Nanobody swaps against primosomal replication protein N

The starting design was a 113-residue nanobody, modelled mainly against the strands of primosomal replication protein N from a Betaproteobacteria bacterium. All structures and binding effects described here were computed, and none was measured.

Target sequence: MGPESNSVSLQAVLLSMQSLRYTPGGVAMIDAVLSHRSTQREGGHPRQVELDMSARFADRAAEQLSRTPLGSVLRVQGFLAPRRRGSKSVLLHVTEFQQDPTPASLSGSV

Starting nanobody: QVQLVESGGGLVQPGRSLRLSCAASGYDFSGKTMAWYRQAPGKQRELVASIISSGTPGYADSVKGRFTISRDNGKNTVYLQMNSLKPEDTAVYYCNVVLTDYWGQGTQVTVSS

Predicted complex (target, then binder):
Amino acid sequence: MGPESNSVSLQAVLLSMQSLRYTPGGVAMIDAVLSHRSTQREGGHPRQVELDMSARFADRAAEQLSRTPLGSVLRVQGFLAPRRRGSKSVLLHVTEFQQDPTPASLSGSV
Amino acid sequence: QVQLVESGGGLVQPGRSLRLSCAASGYDFSGKTMAWYRQAPGKQRELVASIISSGTPGYADSVKGRFTISRDNGKNTVYLQMNSLKPEDTAVYYCNVVLTDYWGQGTQVTVSS
Repeated sequence: MGPESNSVSLQAVLLSMQSLRYTPGGVAMIDAVLSHRSTQREGGHPRQVELDMSARFADRAAEQLSRTPLGSVLRVQGFLAPRRRGSKSVLLHVTEFQQDPTPASLSGSV
Repeated sequence: QVQLVESGGGLVQPGRSLRLSCAASGYDFSGKTMAWYRQAPGKQRELVASIISSGTPGYADSVKGRFTISRDNGKNTVYLQMNSLKPEDTAVYYCNVVLTDYWGQGTQVTVSS
């Protein structure tokens, strides 16, 4: 179980990532953009959800991401935080992820 | 029906430029994330550039600084400006509506002396 009341699971395509970098304390970091599309139910009705999310991968997740091809479908777990103190923009902090097999709709197959 | 049509490919010498276009019909791009992929013979299709609905682009490391993706929502068209082309850019280039099975037929880019 992740931290109570701030846990996000998301399936998304890895659209882009910045170069692997390290904090002064030696923590590996990558900032990336993820793209999500799904149909959800809200009030008994289907709702199309499309979003692009700024994400930050740290430590082991950053190192793993650095070896992950763009366009890969990921299942990510993490939490939301302001991009910086006082910001209204949020950033998804990814604590772990797995690469999924590509669904038929993403592979370009018939 | 949704159609994506790529154009602008061709044979060029190294160091030259090409501009690819992807025009859509039957589908409105304006709220969608679009991408260019490429596939060279014997290789897997790879994502080259993406552009989210707000216009923020993303690029593979192999093309950063050389390729520029852009969109014109009024023309329902996405572009890929490819500068300083190298032989390793030789591939069929496809546009795609991300997370859908909407793909174009592709346009061939060949970079050779």

Numbering runs sequentially along each chain, without an antibody scheme. In CDR1, K32 formed a salt bridge with target E50 but sat near the like-charged R37, while T33 touched target L15 and hydrogen-bonded to target D52. In CDR2, S50 lay against target L15 and I52 against target D52. In CDR3, V98 covered target V13 and L15, L99 met target V13, H36 and R37, and T100 also reached R37. Framework L47 rested on target L70 and G71.

Each mutant was made from the incumbent, the best design up to that point, and compared with it. Swaps always refer to nanobody residues.

Mutant 1. S50->V came out far behind in the prediction. The CDR2 serine had rested against target L15, and with valine the nanobody had no dependable placement. A hydrophobic group might seem a good partner for leucine, but this spot may need serine's small size or its hydroxyl.

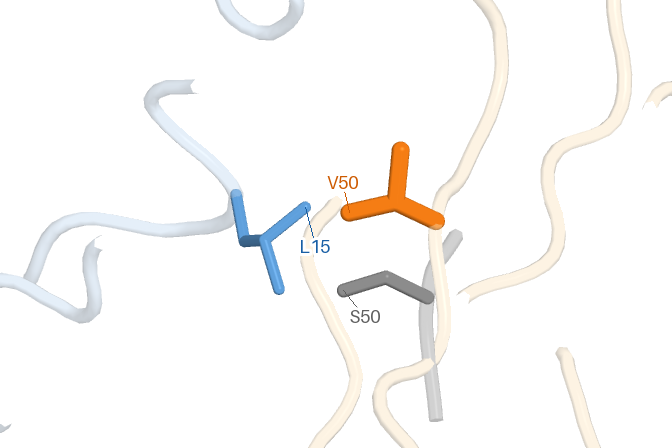
S50->V beside target L15, with the old side chain in gray, the new one in orange and the target in blue. Here and below, any dashes link polar atoms that lie close in one sampled model; some don't hold up in repeat predictions, and the text doesn't count them.

Mutant 2. L99->G came out ahead in the prediction and became the incumbent. Leucine had pressed against target V13, H36 and R37, whereas glycine only grazed V13 and R37. In CDR1, Y27 gained a hydrogen bond to target R37. A bulky hydrocarbon may have been a poor match for this partly polar patch.

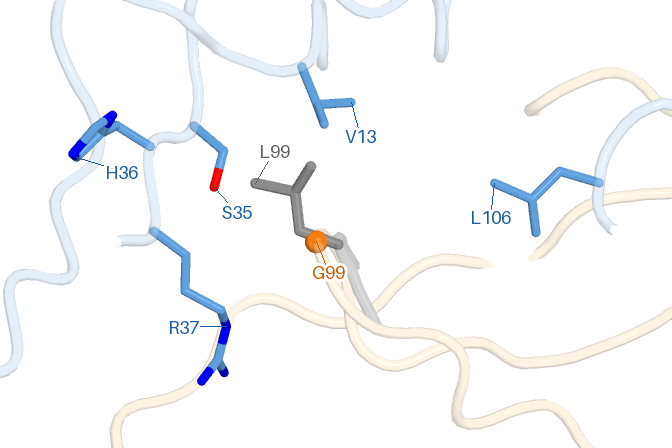
L99->G with target V13, S35, H36, R37 and L106.

Mutant 3. K32->Y with V98->I fell far behind in the prediction. No reliable complex emerged. Tyrosine could not replace lysine's salt bridge to target E50, and the larger isoleucine may have crowded target V13 and L15. Either swap could have been responsible.

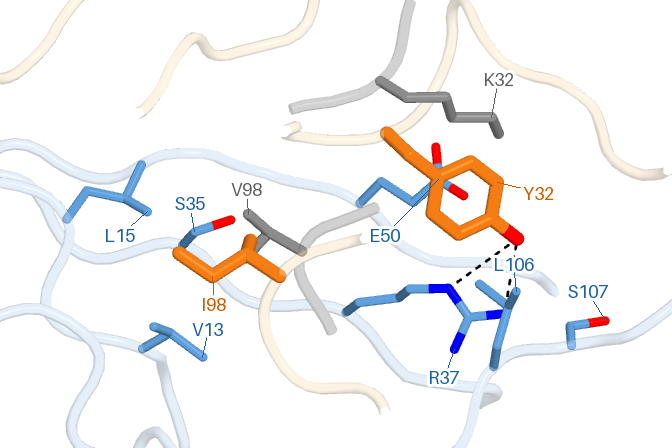
V98->I and K32->Y with target V13, L15, S35, R37, E50, L106 and S107.

Mutant 4. K32->F and P57->A together finished far behind, with no settled binding position in the prediction. P57 in CDR2 had made no lasting target contact, though it may have stiffened the loop. Phenylalanine removed the positive charge that had paired with target E50.

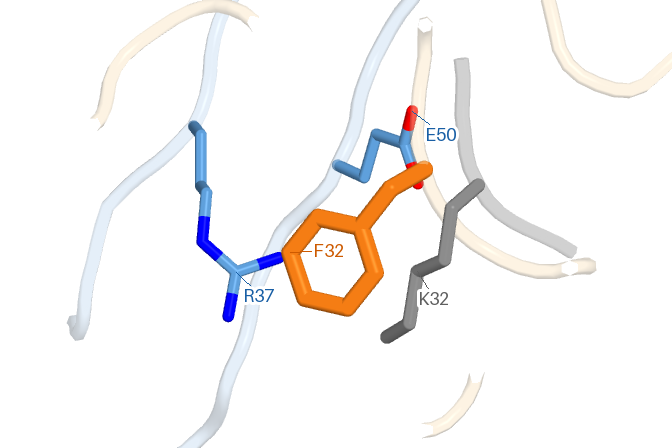
K32->F near target R37 and E50.

Mutant 5. For S50->Y with V98->T, the prediction put the mutant far behind and left its placement uncertain. Both original residues had touched target L15. Tyrosine added a large ring there, while threonine put a hydroxyl where valine had offered a wholly nonpolar surface to target V13 and L15.

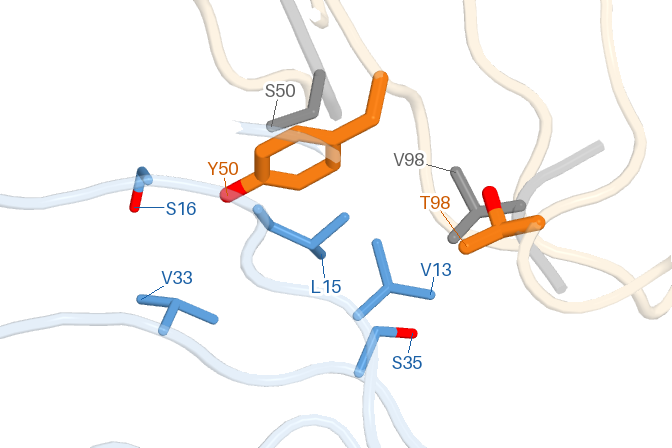
V98->T and S50->Y with target V13, L15, S16, V33 and S35.

Mutant 6. S50->F plus Y59->M came out far behind in the prediction. Y59 in CDR2 had only brushed target S16 and L70, so it had little direct contact to lose. A ring in serine's place against target L15 was the likelier problem, but there was no trustworthy model to confirm it.

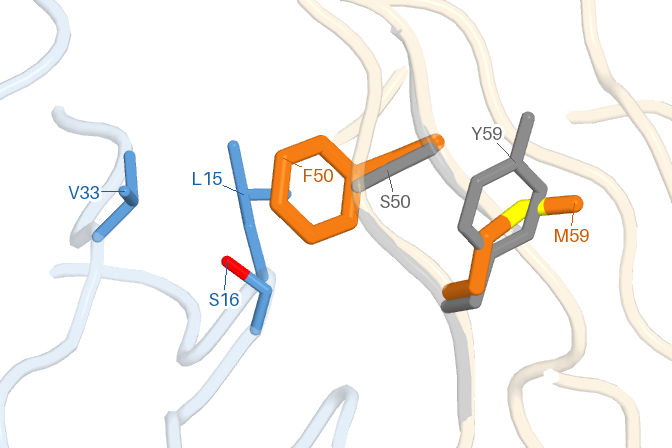
S50->F and Y59->M, laid onto the earlier design's pose, with target L15, S16 and V33.

Mutant 7. Y27->W with K32->Y landed far behind in the prediction, without a credible docking. The pair removed the tyrosine that had hydrogen-bonded to target R37 and the lysine that had paired with target E50, so two polar anchors in CDR1 were disturbed at once.

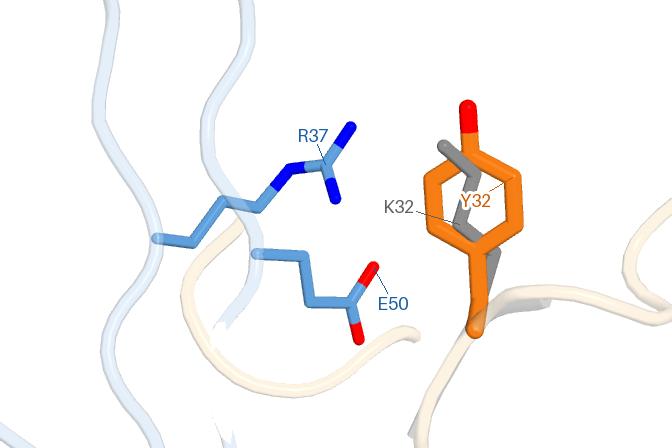
K32->Y beside target R37 and E50.

Mutant 8. G58->S left the design far behind in the prediction. This CDR2 glycine had made only glancing contact with target S16, yet its replacement alone made the placement unreliable. The position may lack room for a side chain, or need a backbone shape that glycine adopts most easily.

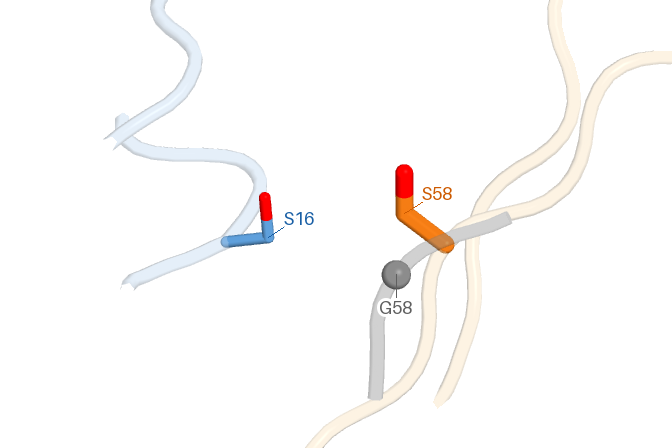
G58->S next to target S16.

Mutant 9. With K32->Y and V97->I, the design came out far behind in the prediction and had no clear seat on the target. V97 in CDR3 had kept no consistent target contact. Loss of the salt bridge to target E50 was again a plausible cause, though an indirect effect of isoleucine remained possible.

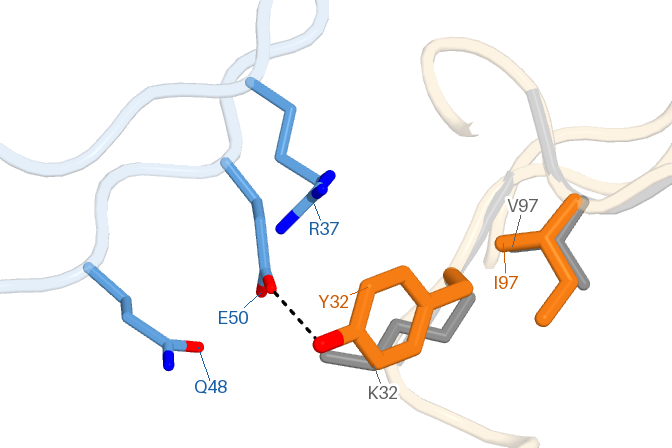
K32->Y and V97->I with target R37, Q48 and E50.

Mutant 10. G58->L and Y59->E ended far behind in the prediction, and the complex was poorly defined. Both original residues had skimmed target S16, with Y59 also near target L70. Leucine replaced the apparently sensitive glycine, and any separate cost of glutamate's charge could not be judged.

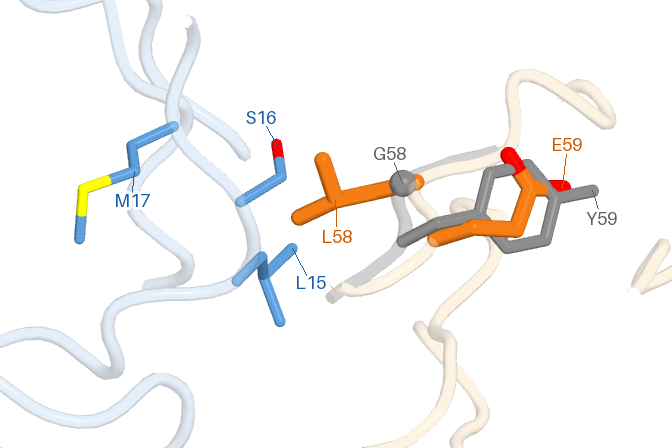
G58->L and Y59->E, laid onto the earlier design's pose, with target L15, S16 and M17.

Mutant 11. Y27->F with I52->V came out about level in the prediction, so the incumbent stayed. Without the hydroxyl, residue 27 lost its hydrogen bond to target R37. Valine still leaned on target D52 as isoleucine had, and nanobody K64 gained a hydrogen bond to the backbone of target M17. These changes may have been minor or may have offset each other.

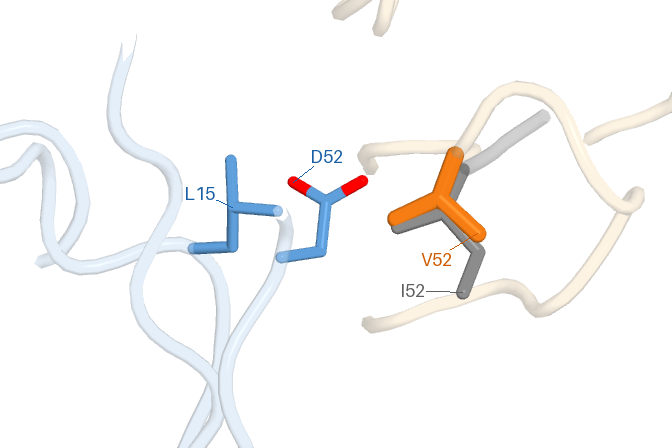
I52->V with target L15 and D52.

Mutant 12. The prediction placed K32->H with S50->M far behind and gave no firm binding arrangement. Histidine, shorter than lysine and mostly uncharged, was probably a poor partner for target E50. Methionine also put a long side chain where the compact serine had met target L15.

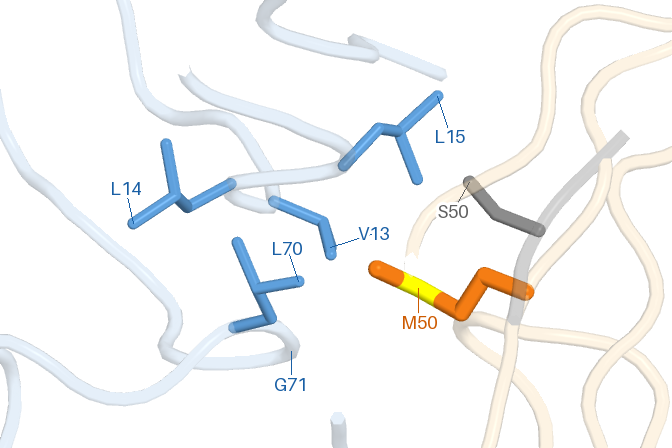
S50->M among target V13, L14, L15, L70 and G71.

Mutant 13. G58->N with Y59->N came out far behind in the prediction. The light contacts with target S16 and L70 gave way to an uncertain placement. Asparagine could offer hydrogen bonds, but the result fitted the idea that position 58 needed glycine, although the second swap may have contributed.

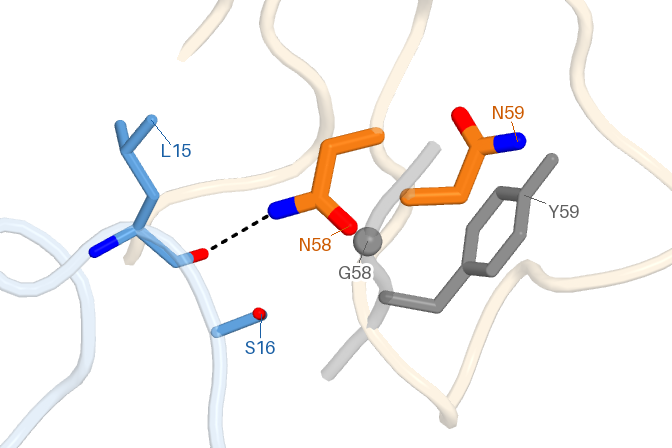
G58->N and Y59->N near target L15 and S16.

Mutant 14. T33->D with S53->K moved ahead in the prediction, and both swaps entered the incumbent. Threonine had hydrogen-bonded to target D52. Aspartate bonded to target S35 instead and kept the contact with L15, though its charge now lay close to that of D52. In CDR2, S53 had held no regular contact, but lysine formed a salt bridge with target D52, perhaps easing that repulsion. Nanobody S50 gained a hydrogen bond to the backbone of target L15, while Y27 lost its bond to target R37. The gain belonged to the pair, since neither swap was tested alone.

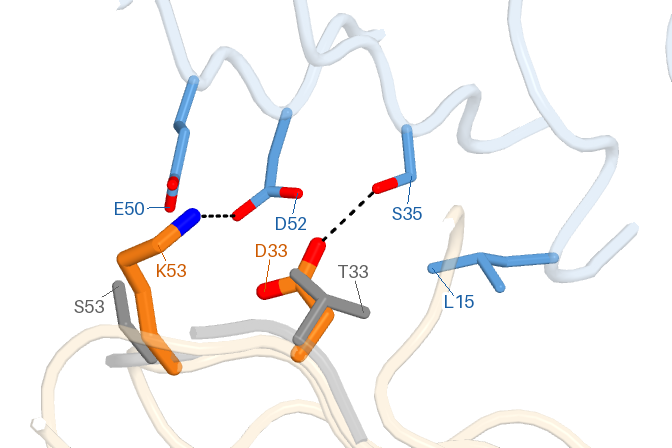
T33->D and S53->K with target L15, S35, E50 and D52.

Mutant 15. S50->N and D101->E dropped far behind in the prediction, with no convincing fit to the target. D101 in CDR3 had only just reached S105 in a target helix. S50 had both touched target L15 and bonded to its backbone, an arrangement that asparagine, polar but larger, may have been unable to keep.

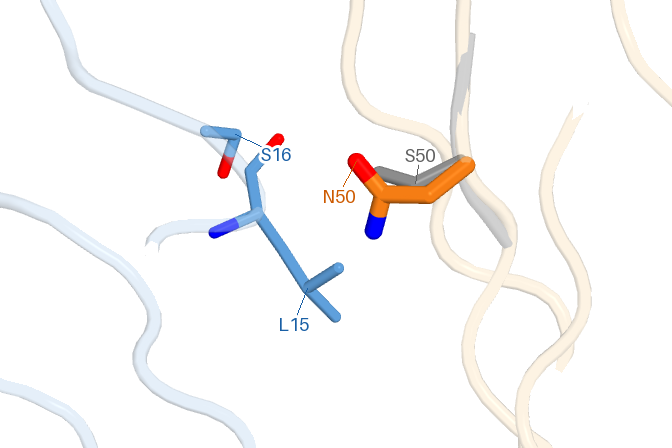
S50->N, laid onto the earlier design's pose, with target L15 and S16.

Mutant 16. K53->E with Y59->M came out behind in the prediction. The salt bridge to target D52 became a close approach of like charges. Methionine grazed target L70 as tyrosine had, and framework Y94 gained contact with target V110. The charge reversal was the more likely cause of the loss.

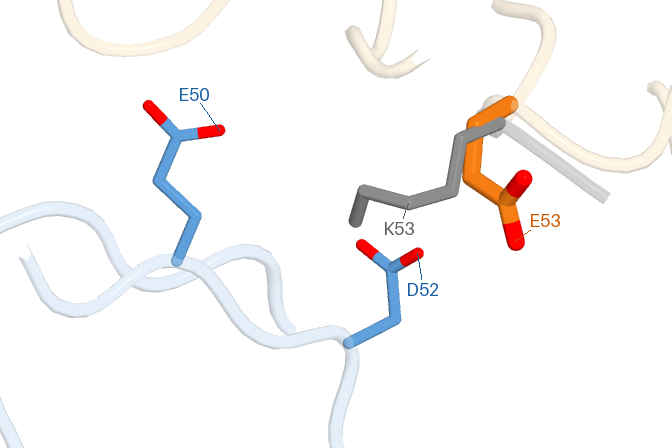
K53->E near target E50 and D52.

Mutant 17. K32->R with G99->N came out ahead in the prediction and took over as the incumbent. Arginine kept the salt bridge to target E50 and now lay against target R37, despite their like charges. Where glycine had hardly reached the target, asparagine hydrogen-bonded to both the side chain and backbone of S35 and rested on R37. Nanobody T100 lost its contact with R37. A small amide seemed to suit this strand edge, though the two swaps' contributions were not separated.

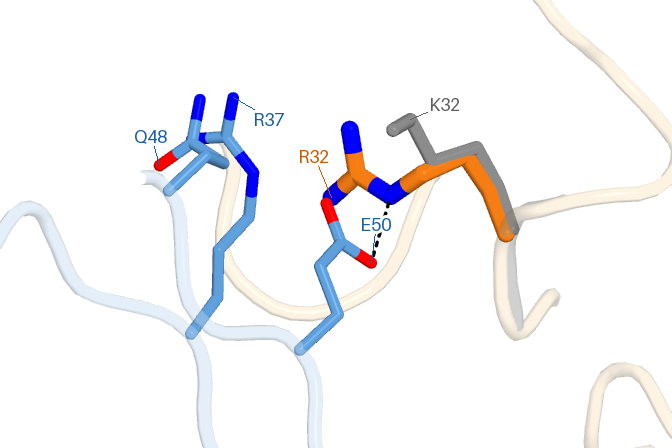
K32->R with target R37, Q48 and E50.

Mutant 18. G58->N on its own came out far behind in the prediction. Asparagine turned glycine's faint touch on target S16 into close contact and a hydrogen bond, and nanobody N99 gained contact with target H36. These contacts did not explain the loss, which may instead have reflected strain from replacing the glycine.

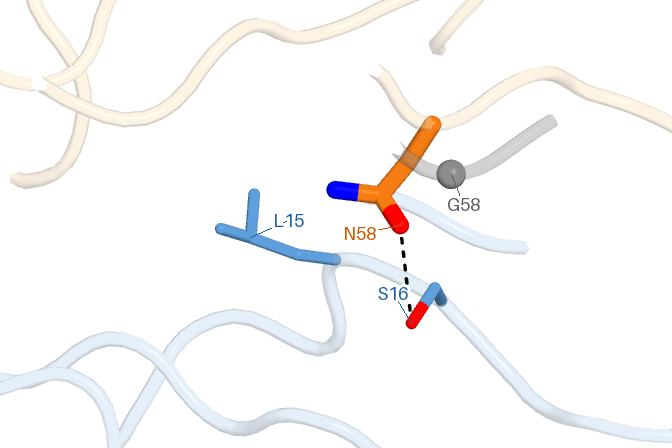
G58->N beside target L15 and S16.

The best design was mutant 17, which came out far ahead of the start in the prediction and had a confidently modelled interface. Relative to the start, it carried K32->R, T33->D, S53->K and L99->N.

Final nanobody: QVQLVESGGGLVQPGRSLRLSCAASGYDFSGRDMAWYRQAPGKQRELVASIIKSGTPGYADSVKGRFTISRDNGKNTVYLQMNSLKPEDTAVYYCNVVNTDYWGQGTQVTVSS

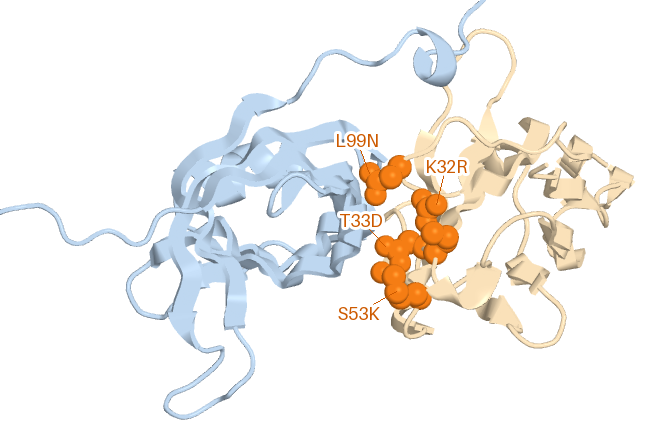
The whole final complex, with the target in pale blue, the nanobody in pale orange and the side chains that differ from the start as orange spheres.

Against this target, the predictions favored positive side chains facing its acidic residues: arginine or lysine at nanobody position 32 for target E50, and lysine at 53 for target D52. They also favored compact hydrogen-bonding residues, D33 and N99, facing target S35. Nonpolar contact came from V98 on target V13 and L15, I52 on target D52, and framework L47 and W103 on target L70/G71 and L106 respectively.

The predictions favored keeping serine at nanobody position 50, against target L15 and its backbone, and glycine at 58, beside target S16. Every replacement at either position fell far behind, including single swaps. The predictions also argued against leucine at 99 and, from paired swaps only, against an aromatic residue at 32 or a negative charge at 53.